# A nanobody against the mixed surface of a DUF4248 protein

A surface that mixes charged side chains, hydrophobic groups and exposed backbone makes competing demands on a binder. Burying nonpolar surface is generally favorable, but polar groups stripped of water need new partners. A DUF4248 domain-containing protein from Prevotellaceae poses this problem, and the binder here is a nanobody (VHH).

Target sequence: MSIKNQSTTDAQTSPAMGRTELAQHYFPYIQPQNAWQKLRALLRDEPALAYLTTLRRRTFLPNEVNMIFQHLGRP

Starting nanobody: QVQLQESGGGLVQAGGSLRLSCAASGSTDGINYMGWYRQAPGKEREFVAGIGSDGNTNYADSVKGRFTISRDNDTVYLQMNSLKPEDTAVYYCAARVIYRGPDTEITRYWGQGTQVTVSS

Backbone model:
């Protein structure tokens, strides 16, 4: 039974996400602040992502979350 | 625990093409992302292109439309077309591995680099 379909193209939709929340997806078994510090170090070390460590807001937008996943790998 | 070997660099005239390869060996099961970076003399290393285990790709703006990254198992390729003198650099392959567990580790491994020189 083939159903041709509707949302065939959106492979990279991620929600906006708090920076500590995203960090905990990578590092789920340590304290949230420590998870953020580890993620921050990874972001700073990746040339395409380093600018994310200088943002004044504490939330990553959907495209920023997607960029993090693309460069670091999905959690 | 992961070794990366680049190949395919060389000298090419402006407008030409070159294909780089990067073969991963060792404990490759956990490779979550592979990519290419480059560093010209006197400049900082910059991201060029990358491909995730899900097949999604991304590119630096300076190479979009000219470079194509692809992956076949543990080998990643960079097809470089319409080369310009400003593409001259040492190109480095990199792989990221996530070691999941009670104390997750995310580690990046580098190749030794391959020289690409584009003459005008």
């Amino acid at each position: 039974m083939s159903i041709k379909n509707q949302s065939t193209t959106d492979a990279q939709t991620s929600p906006a996400m708090g920076r500590t929340e995203l960090a905990q997806h990578y590092f789920p078994y340590i304290q949230p602040q420590n998870a953020w510090q580890k993620l921050r170090a990874l972001l700073r070390d990746e040339p395409a992502l380093a600018y994310l460590t200088t943002l004044r807001r504490r939330t990553f937008l959907p495209n920023e979350v997607n960029m993090i996943f693309q460069h670091l790998g999905r959690p | 625990q992961v070794q990366l070997q680049e190949s395919g660099g060389g000298l090419v005239q402006a407008g030409g093409s070159l294909r780089l390869s990067c073969a991963a060996s060792g404990s490759t099961d956990g490779i979550n992302y592979m990519g290419w970076y480059r560093q010209a003399p006197g400049k900082e290393r910059e991201f060029v292109a990358g491909i995730g285990s899900d097949g999604n790709t991304n590119y630096a703006d300076s190479v979009k439309g000219r470079f194509t990254i692809s992956r076949d198992n543990d080998t990643v390729y960079l097809q470089m077309n319409s080369l310009k003198p400003e593409d001259t650099a040492v190109y480095y392959c990199a792989a990221r591995v996530i070691y999941r567990g009670p104390d997750t580790e995310i580690t990046r491994y580098w190749g030794q680099g391959t020289q690409v020189t584009v003459s005008s």

Residues are numbered sequentially along each chain, not by an antibody scheme. The structures described here, and every judgment about binding drawn from them, are computed rather than measured.

In the starting model, the binder's CDR1 and CDR2 meet the target's C-terminal segment, Q70 to P75. CDR3 reaches the same segment, a hydrophobic patch of Y26, F27 and L42, and the acidic pair D45 and E46. The binder's framework residues Y37 and F47 also take part. Each variant is compared with the parent sequence, the best design up to that point. Edits always refer to the binder.

## The C-terminal segment and the surrounding loops

The combination of Y33R in CDR1, D54L in CDR2 and P102G in CDR3 is predicted to impair binding severely. In the parent, Y33 rests against the target's Q70 and H71, while D54 and P102 only graze its R74 and Y29. The variant has no reliably modelled binding geometry, so its contacts cannot be read and no single edit can be blamed. The starting sequence remains the parent.

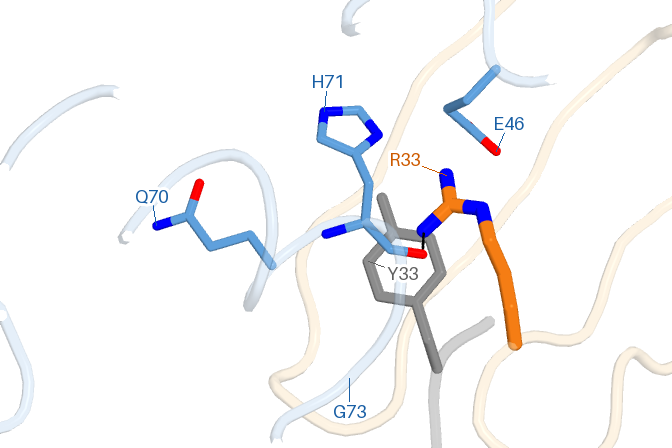
Y33R near the target's E46, Q70, H71 and G73; in the close-ups the old side chain is gray, the new one orange and the target's residues blue. These views use one predicted model apiece and draw its polar contacts as dashes; some don't hold up in repeat predictions, and the text doesn't count them.

Y33N alone is predicted to improve binding. The aromatic ring against the target's Q70 and H71 gives way to a small amide that hydrogen-bonds to the backbone of Q70. This part of the target is the end of a helix, where backbone groups often lack partners, and a shorter side chain may also let CDR1 settle more comfortably. N33 is carried forward.

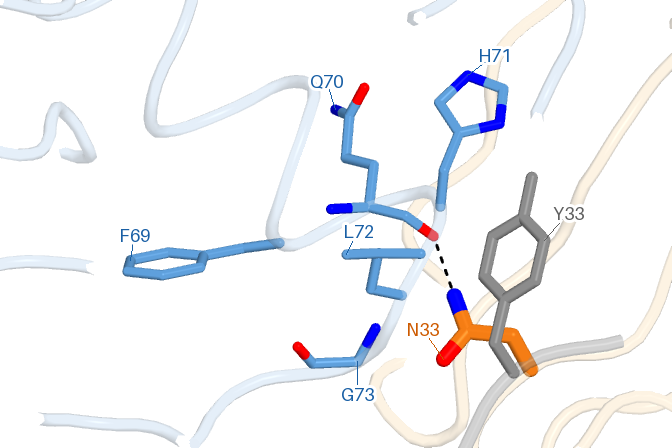
Y33N with the target's F69 through G73.

D103V, in CDR3, is disfavored by the calculation and is dropped. The aspartate only brushes the target's K38, and valine finds no lasting partner. Elsewhere the binder's N32 gains a hydrogen bond to the backbone of L72, but its I98 leaves G73 and its R100 releases the backbone of R74 and P75. A hydrophobic, β-branched residue may suit this largely exposed loop position less well than a polar one.

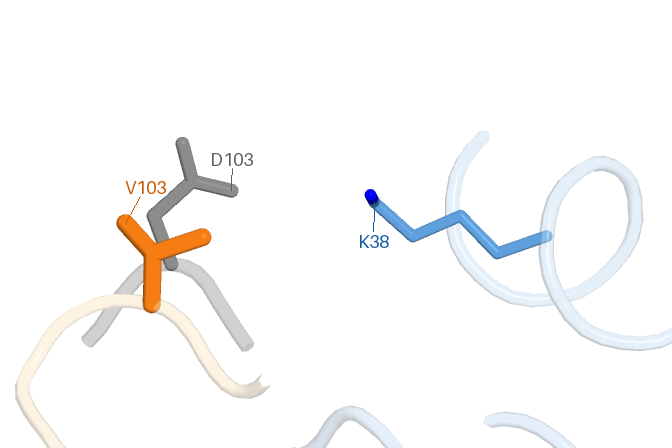
D103V with the target's K38.

N33V is predicted to stabilize the complex further and enters the parent sequence. The hydrogen bond to the target's Q70 disappears, and valine makes only light contact along F69 to G73. That bond is evidently dispensable. Since both asparagine and valine do better than tyrosine, compactness is the likelier common advantage, and valine has no polar group that must shed water.

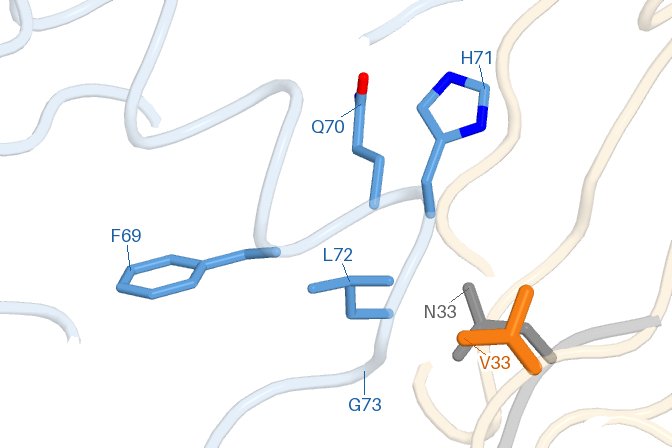
N33V with the target's F69 through G73.

## The contact face of CDR3

I98M leaves predicted binding essentially unchanged and is not retained. Isoleucine lies against the target's Y26 and G73, whereas methionine keeps only Y26. The backbone of the binder's T104 gains a hydrogen bond to K38, while its I106 loses touch with F27. These small exchanges appear to cancel.

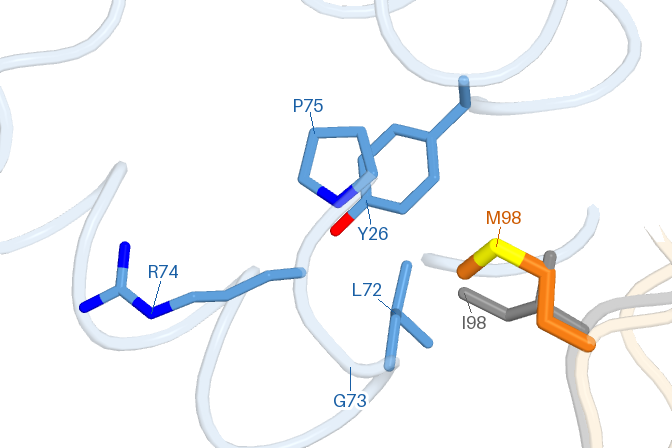
I98M with the target's Y26 and L72 through P75.

The calculation strongly disfavors I106K. The isoleucine nestles among the target's Y26, F27 and L42, but lysine holds no stable contact and the nanobody shifts on the target. The binder's N32 and V33 gain contacts around L72, while its F47, R96 and I98 lose contacts of their own. The likely cause is the cost of placing a charge against a hydrophobic patch. I106 stays.

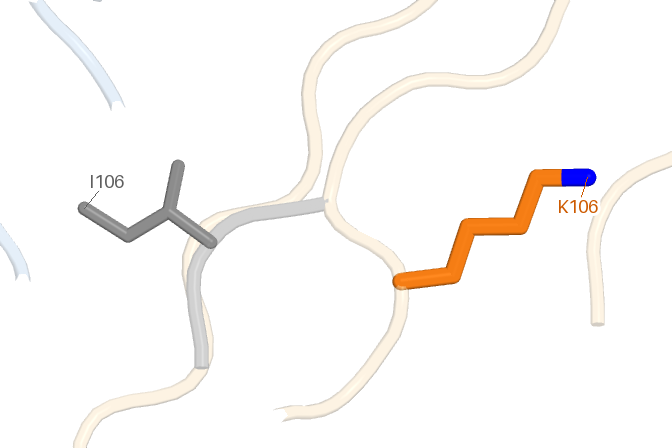
I106K, with the old binder laid onto the new pose and no target residue close enough to be drawn.

R96Y is neither favored nor disfavored. Arginine forms a salt bridge with the target's E46, hydrogen-bonds to the backbone of H71 and leans on L72. Tyrosine instead hydrogen-bonds to E46 and lies against H71 and L72. The binder's N32 and E105 gain contacts, while its F47, I98 and R100 lose some. A long side chain with a polar tip seems able to span this site with or without a charge. The parent keeps R96.

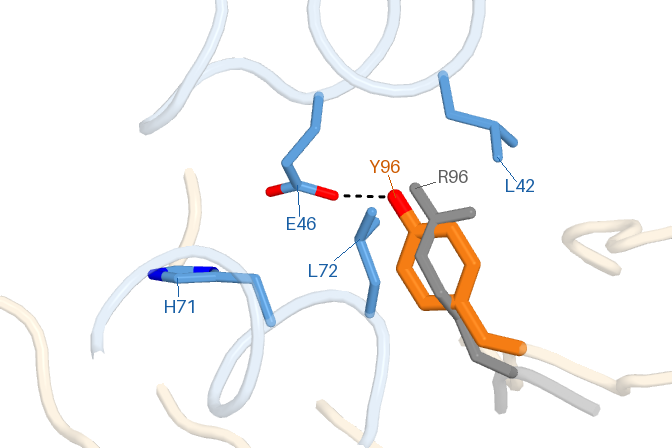
R96Y with the target's L42, E46, H71 and L72.

## The margins of the interface

M34V, in CDR1, has no appreciable effect on the predicted stability of the complex and is not adopted here. Neither side chain engages the target. This position usually points into the nanobody's core, which apparently tolerates the smaller hydrophobic residue.

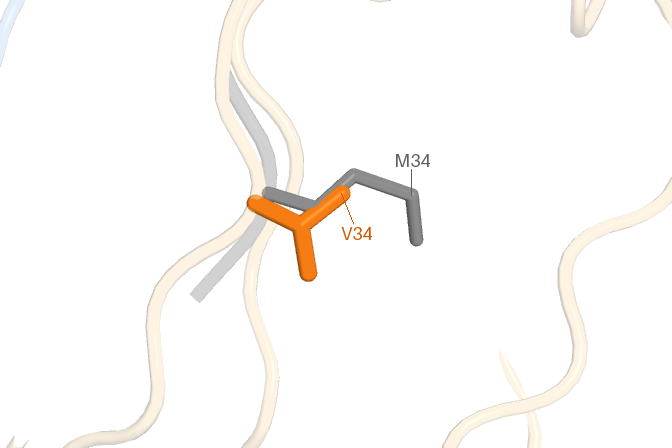
M34V, with no target residue close enough to be drawn.

G101P, in CDR3, is predicted to destabilize the complex. Glycine's faint contact with the target's Y29 vanishes, and the neighboring binder residue R100 loses its hydrogen bond to the backbone of R74. Glycine can adopt backbone angles closed to other residues, proline especially, so the edit may distort the loop. G101 is kept.

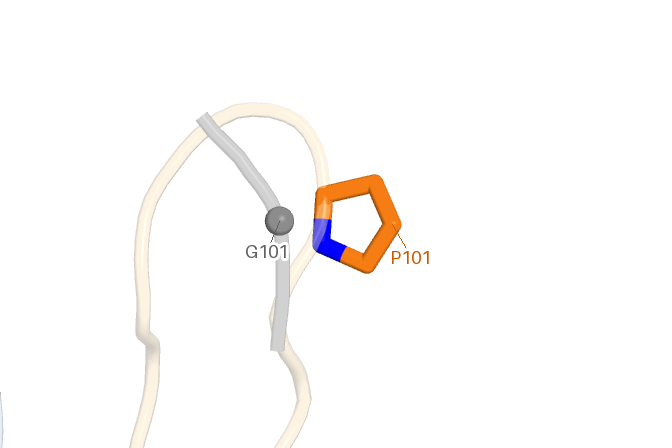
G101P, with no target residue close enough to be drawn.

With N56G in CDR2, predicted binding is much as before, and the parent stands. The asparagine only skims the target's Q70, and glycine makes no persistent contact. So marginal a side chain probably contributes little.

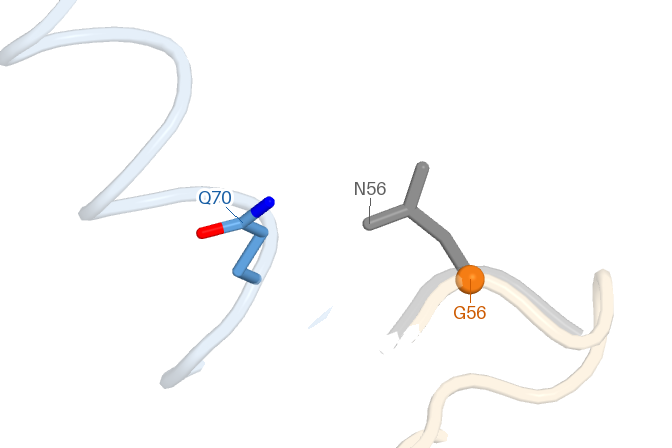
N56G with the target's Q70.

The calculation is similarly indifferent to T104S in CDR3, which is set aside. Threonine rests on the target's F27, whereas serine, lacking the methyl group, hydrogen-bonds to the backbone of Y26. The binder's E105 also gains a salt bridge with K38. Either small hydroxyl residue appears to suit this edge of the hydrophobic patch.

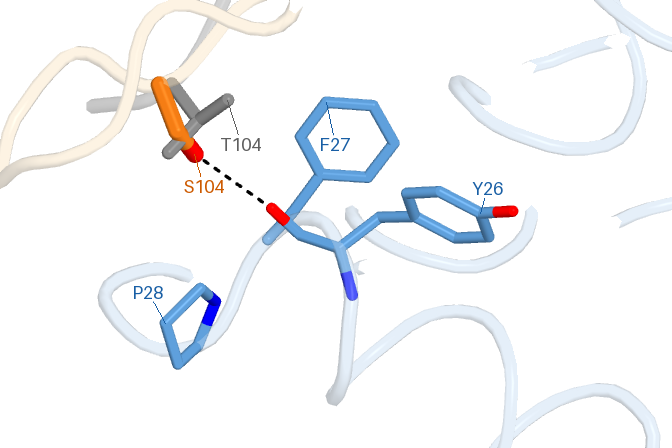
T104S with the target's Y26, F27 and P28.

## The charged contacts of CDR3

Together, T57R in CDR2 and P102L and R108A in CDR3 are predicted to destabilize the complex greatly, and all are discarded. Position 57 loses a slight contact with the target's Q70, and position 102 still just grazes Y29. R108 had formed salt bridges with the target's D45 and E46 and a hydrogen bond to the D45 backbone, none of which alanine can replace. Leaving these acids without their cationic partner is a plausible cause, although the other edits, including the loss of a loop proline, may share responsibility.

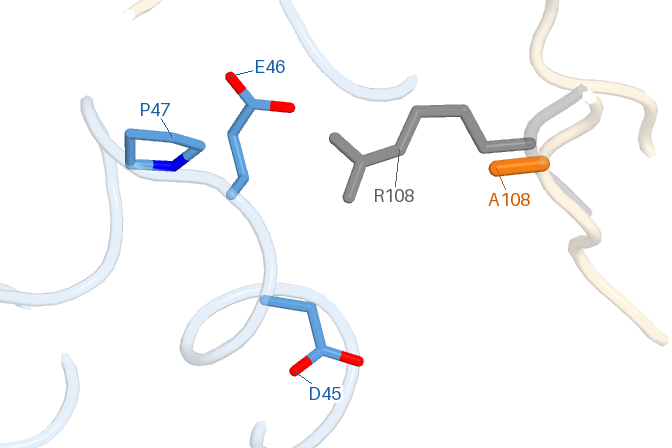
R108A with the target's D45, E46 and P47.

A variant carrying N56T, R100K and D103N is predicted to bind about as well as the parent, which it does not replace. T56 remains marginal to the target's Q70, and N103 loses the faint contact with K38. K100 merely brushes P75, giving up arginine's hydrogen bonds to the backbone of R74 and P75. Those bonds therefore seem dispensable, and their loss is unlikely by itself to explain the results for D103V and G101P.

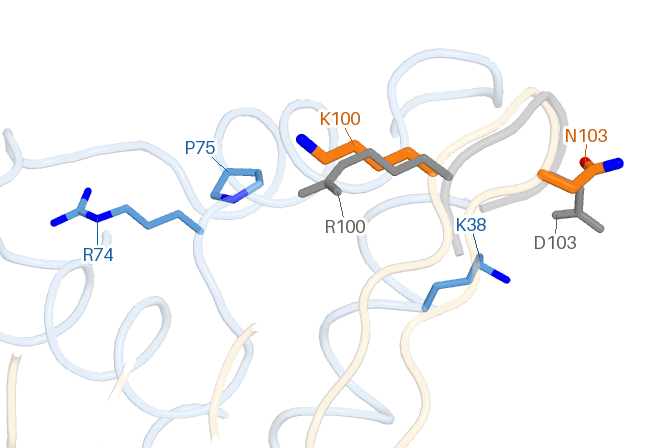
R100K and D103N with the target's K38, R74 and P75.

Combining M34V, R96Y and R108K is predicted to improve binding, and this variant becomes the parent sequence. V34 makes no contact with the target. Y96 hydrogen-bonds to the target's E46 and fits against E46, H71 and L72, while K108 keeps a salt bridge to E46 but gives up D45. The binder's N32 now lies on G73 and hydrogen-bonds to the backbone of L72 and R74, although its F47, I98 and R100 each lose contact in places.

M34V and R96Y are each neutral alone, and R108K is not tested alone. The gain could thus come from the lysine or from the edits acting together.

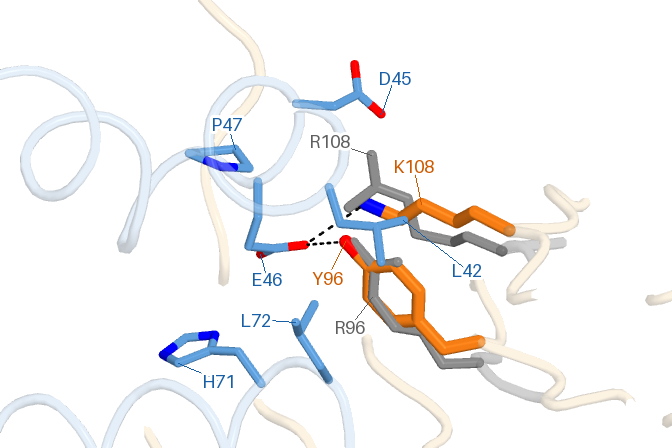
R96Y and R108K with the target's L42, D45, E46, P47, H71 and L72.

## CDR1 and CDR3 around the helix end and tail

N32Y, in CDR1, is strongly disfavored by the calculation. Tyrosine keeps the hydrogen bond to the backbone of the target's L72 and presses against L72 and G73, but the bond to R74 is lost. The binder's V33, Y96 and R100 also lose their respective contacts with G73, H71 and P75, and a new salt bridge from its D103 to K38 does not compensate. The ring probably crowds a stretch of backbone that the small amide fits well, so N32 stays.

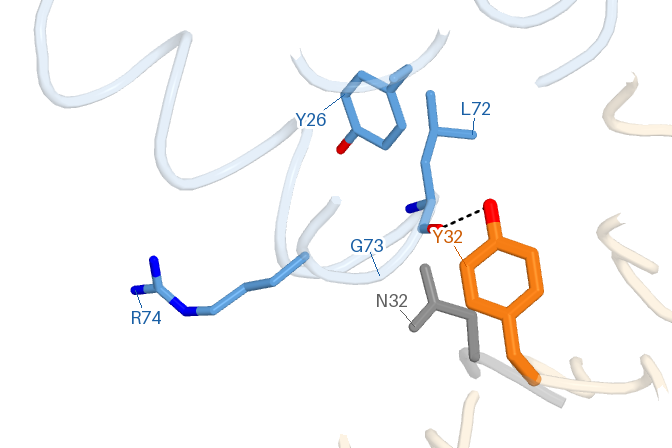
N32Y with the target's Y26, L72, G73 and R74.

Y96G is predicted to impair binding greatly and is rejected. Glycine loses the target's E46 and scarcely reaches H71 and L72. The nanobody shifts, with its framework Y37 moving from E46 and P47 to H71 and its F47 meeting Q70. Arginine and tyrosine both span the space between E46 and the helix end, and leaving it empty appears to remove a support for the whole pose.

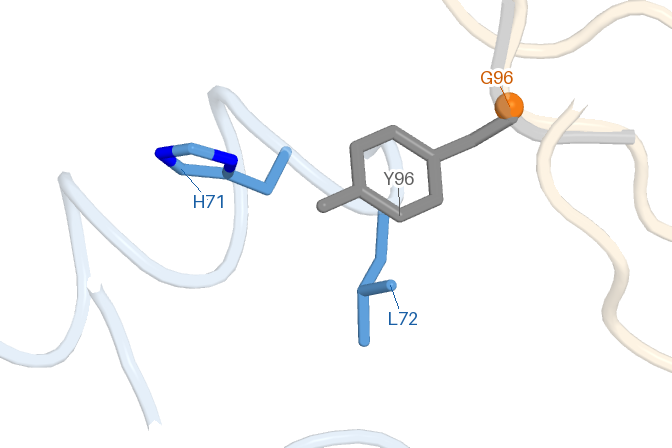
Y96G with the target's H71 and L72, the old binder laid onto the new pose.

The CDR3 edits R100P, G101A and E105L are together predicted to destabilize the complex markedly, and none is kept. The binder's R100 had hydrogen-bonded to the backbone of the target's P75, its G101 had brushed Y29, and its E105 had formed a salt bridge with K38. None of the replacements holds a contact, and the binder's N32 also loses its bond to L72. A stiffer loop and the lost charge pair are both possible causes, and this variant cannot separate them.

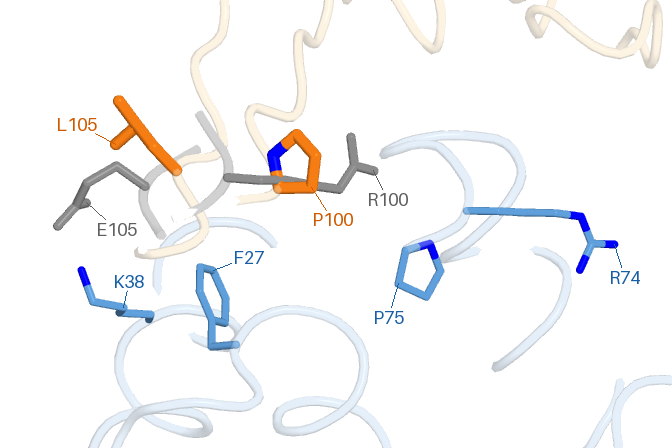
R100P and E105L with the target's F27, K38, R74 and P75.

The calculation weighs heavily against N32Y, V33S and Y96K in combination, so the parent is unchanged. These edits replace the binder residues that meet the target's E46 and H71 through R74, and no dependable pose emerges. N32Y is already very costly alone, which leaves the effects of serine and lysine unknown.

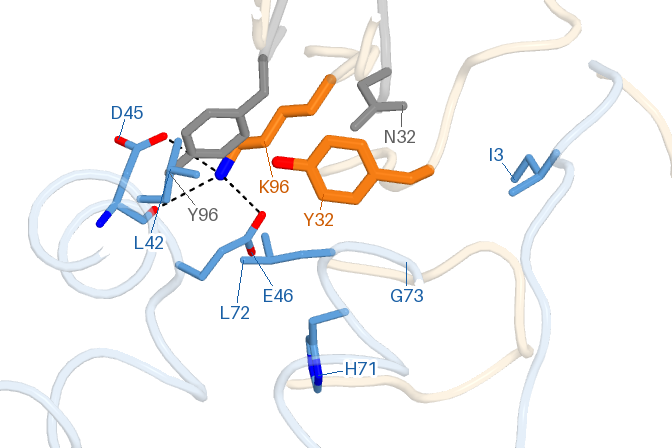
Y96K and N32Y with the target's I3, L42, D45, E46, H71, L72 and G73.

I98M, made in the current parent, again leaves predicted binding about the same and is not retained. Isoleucine now has no steady partner, whereas methionine reaches the target's Y26 and P75. The added contact brings no evident benefit, perhaps because it requires ordering a flexible side chain.

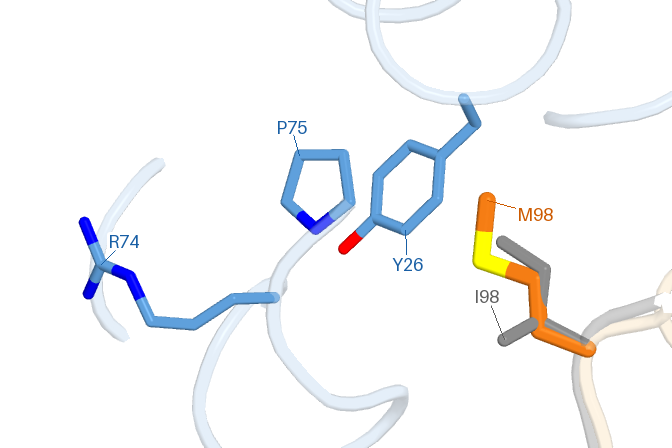
I98M with the target's Y26, R74 and P75.

## What the site asks of a binder

The best design carries Y33V, M34V, R96Y and R108K. It is predicted to bind far better than the starting nanobody, and its interface is modelled with confidence.

Final sequence: QVQLQESGGGLVQAGGSLRLSCAASGSTDGINVVGWYRQAPGKEREFVAGIGSDGNTNYADSVKGRFTISRDNDTVYLQMNSLKPEDTAVYYCAAYVIYRGPDTEITKYWGQGTQVTVSS

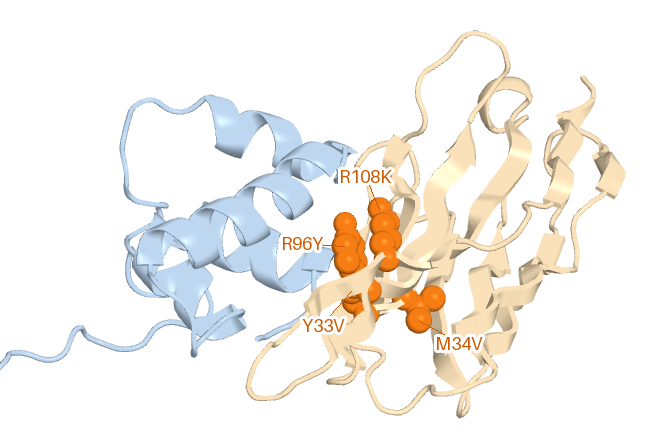
The whole final complex, with the target pale blue, the binder pale orange and the side chains that differ from the start as orange spheres.

The predictions favor compact CDR1 residues against the target's C-terminal segment: asparagine at binder position 32 to hydrogen-bond to the backbone, and valine at 33 to lie against L72 and G73. They favor a large residue with a polar tip at 96, bridging the target's E46, H71 and L72, and a hydrophobic isoleucine at 106 against Y26, F27 and L42. A cation at 108 facing E46 is also consistent with the results, though the evidence comes only from combined edits.

Around these positions, the model pairs the binder's Y37 with the target's E46, F47 and N58 with H71, D54 with R74, and E105 with K38. None of these is tested in isolation. Binder positions 34, 56, 98 and 104 tolerate the modest changes tried.

The calculations argue against aromatic bulk at 32 or 33, an empty space at 96, a charge at 106, and proline at 101 or valine at 103 in the CDR3 loop. Overall they favor side chains whose size and polarity match the local surface, and an added contact alone does not ensure better predicted binding.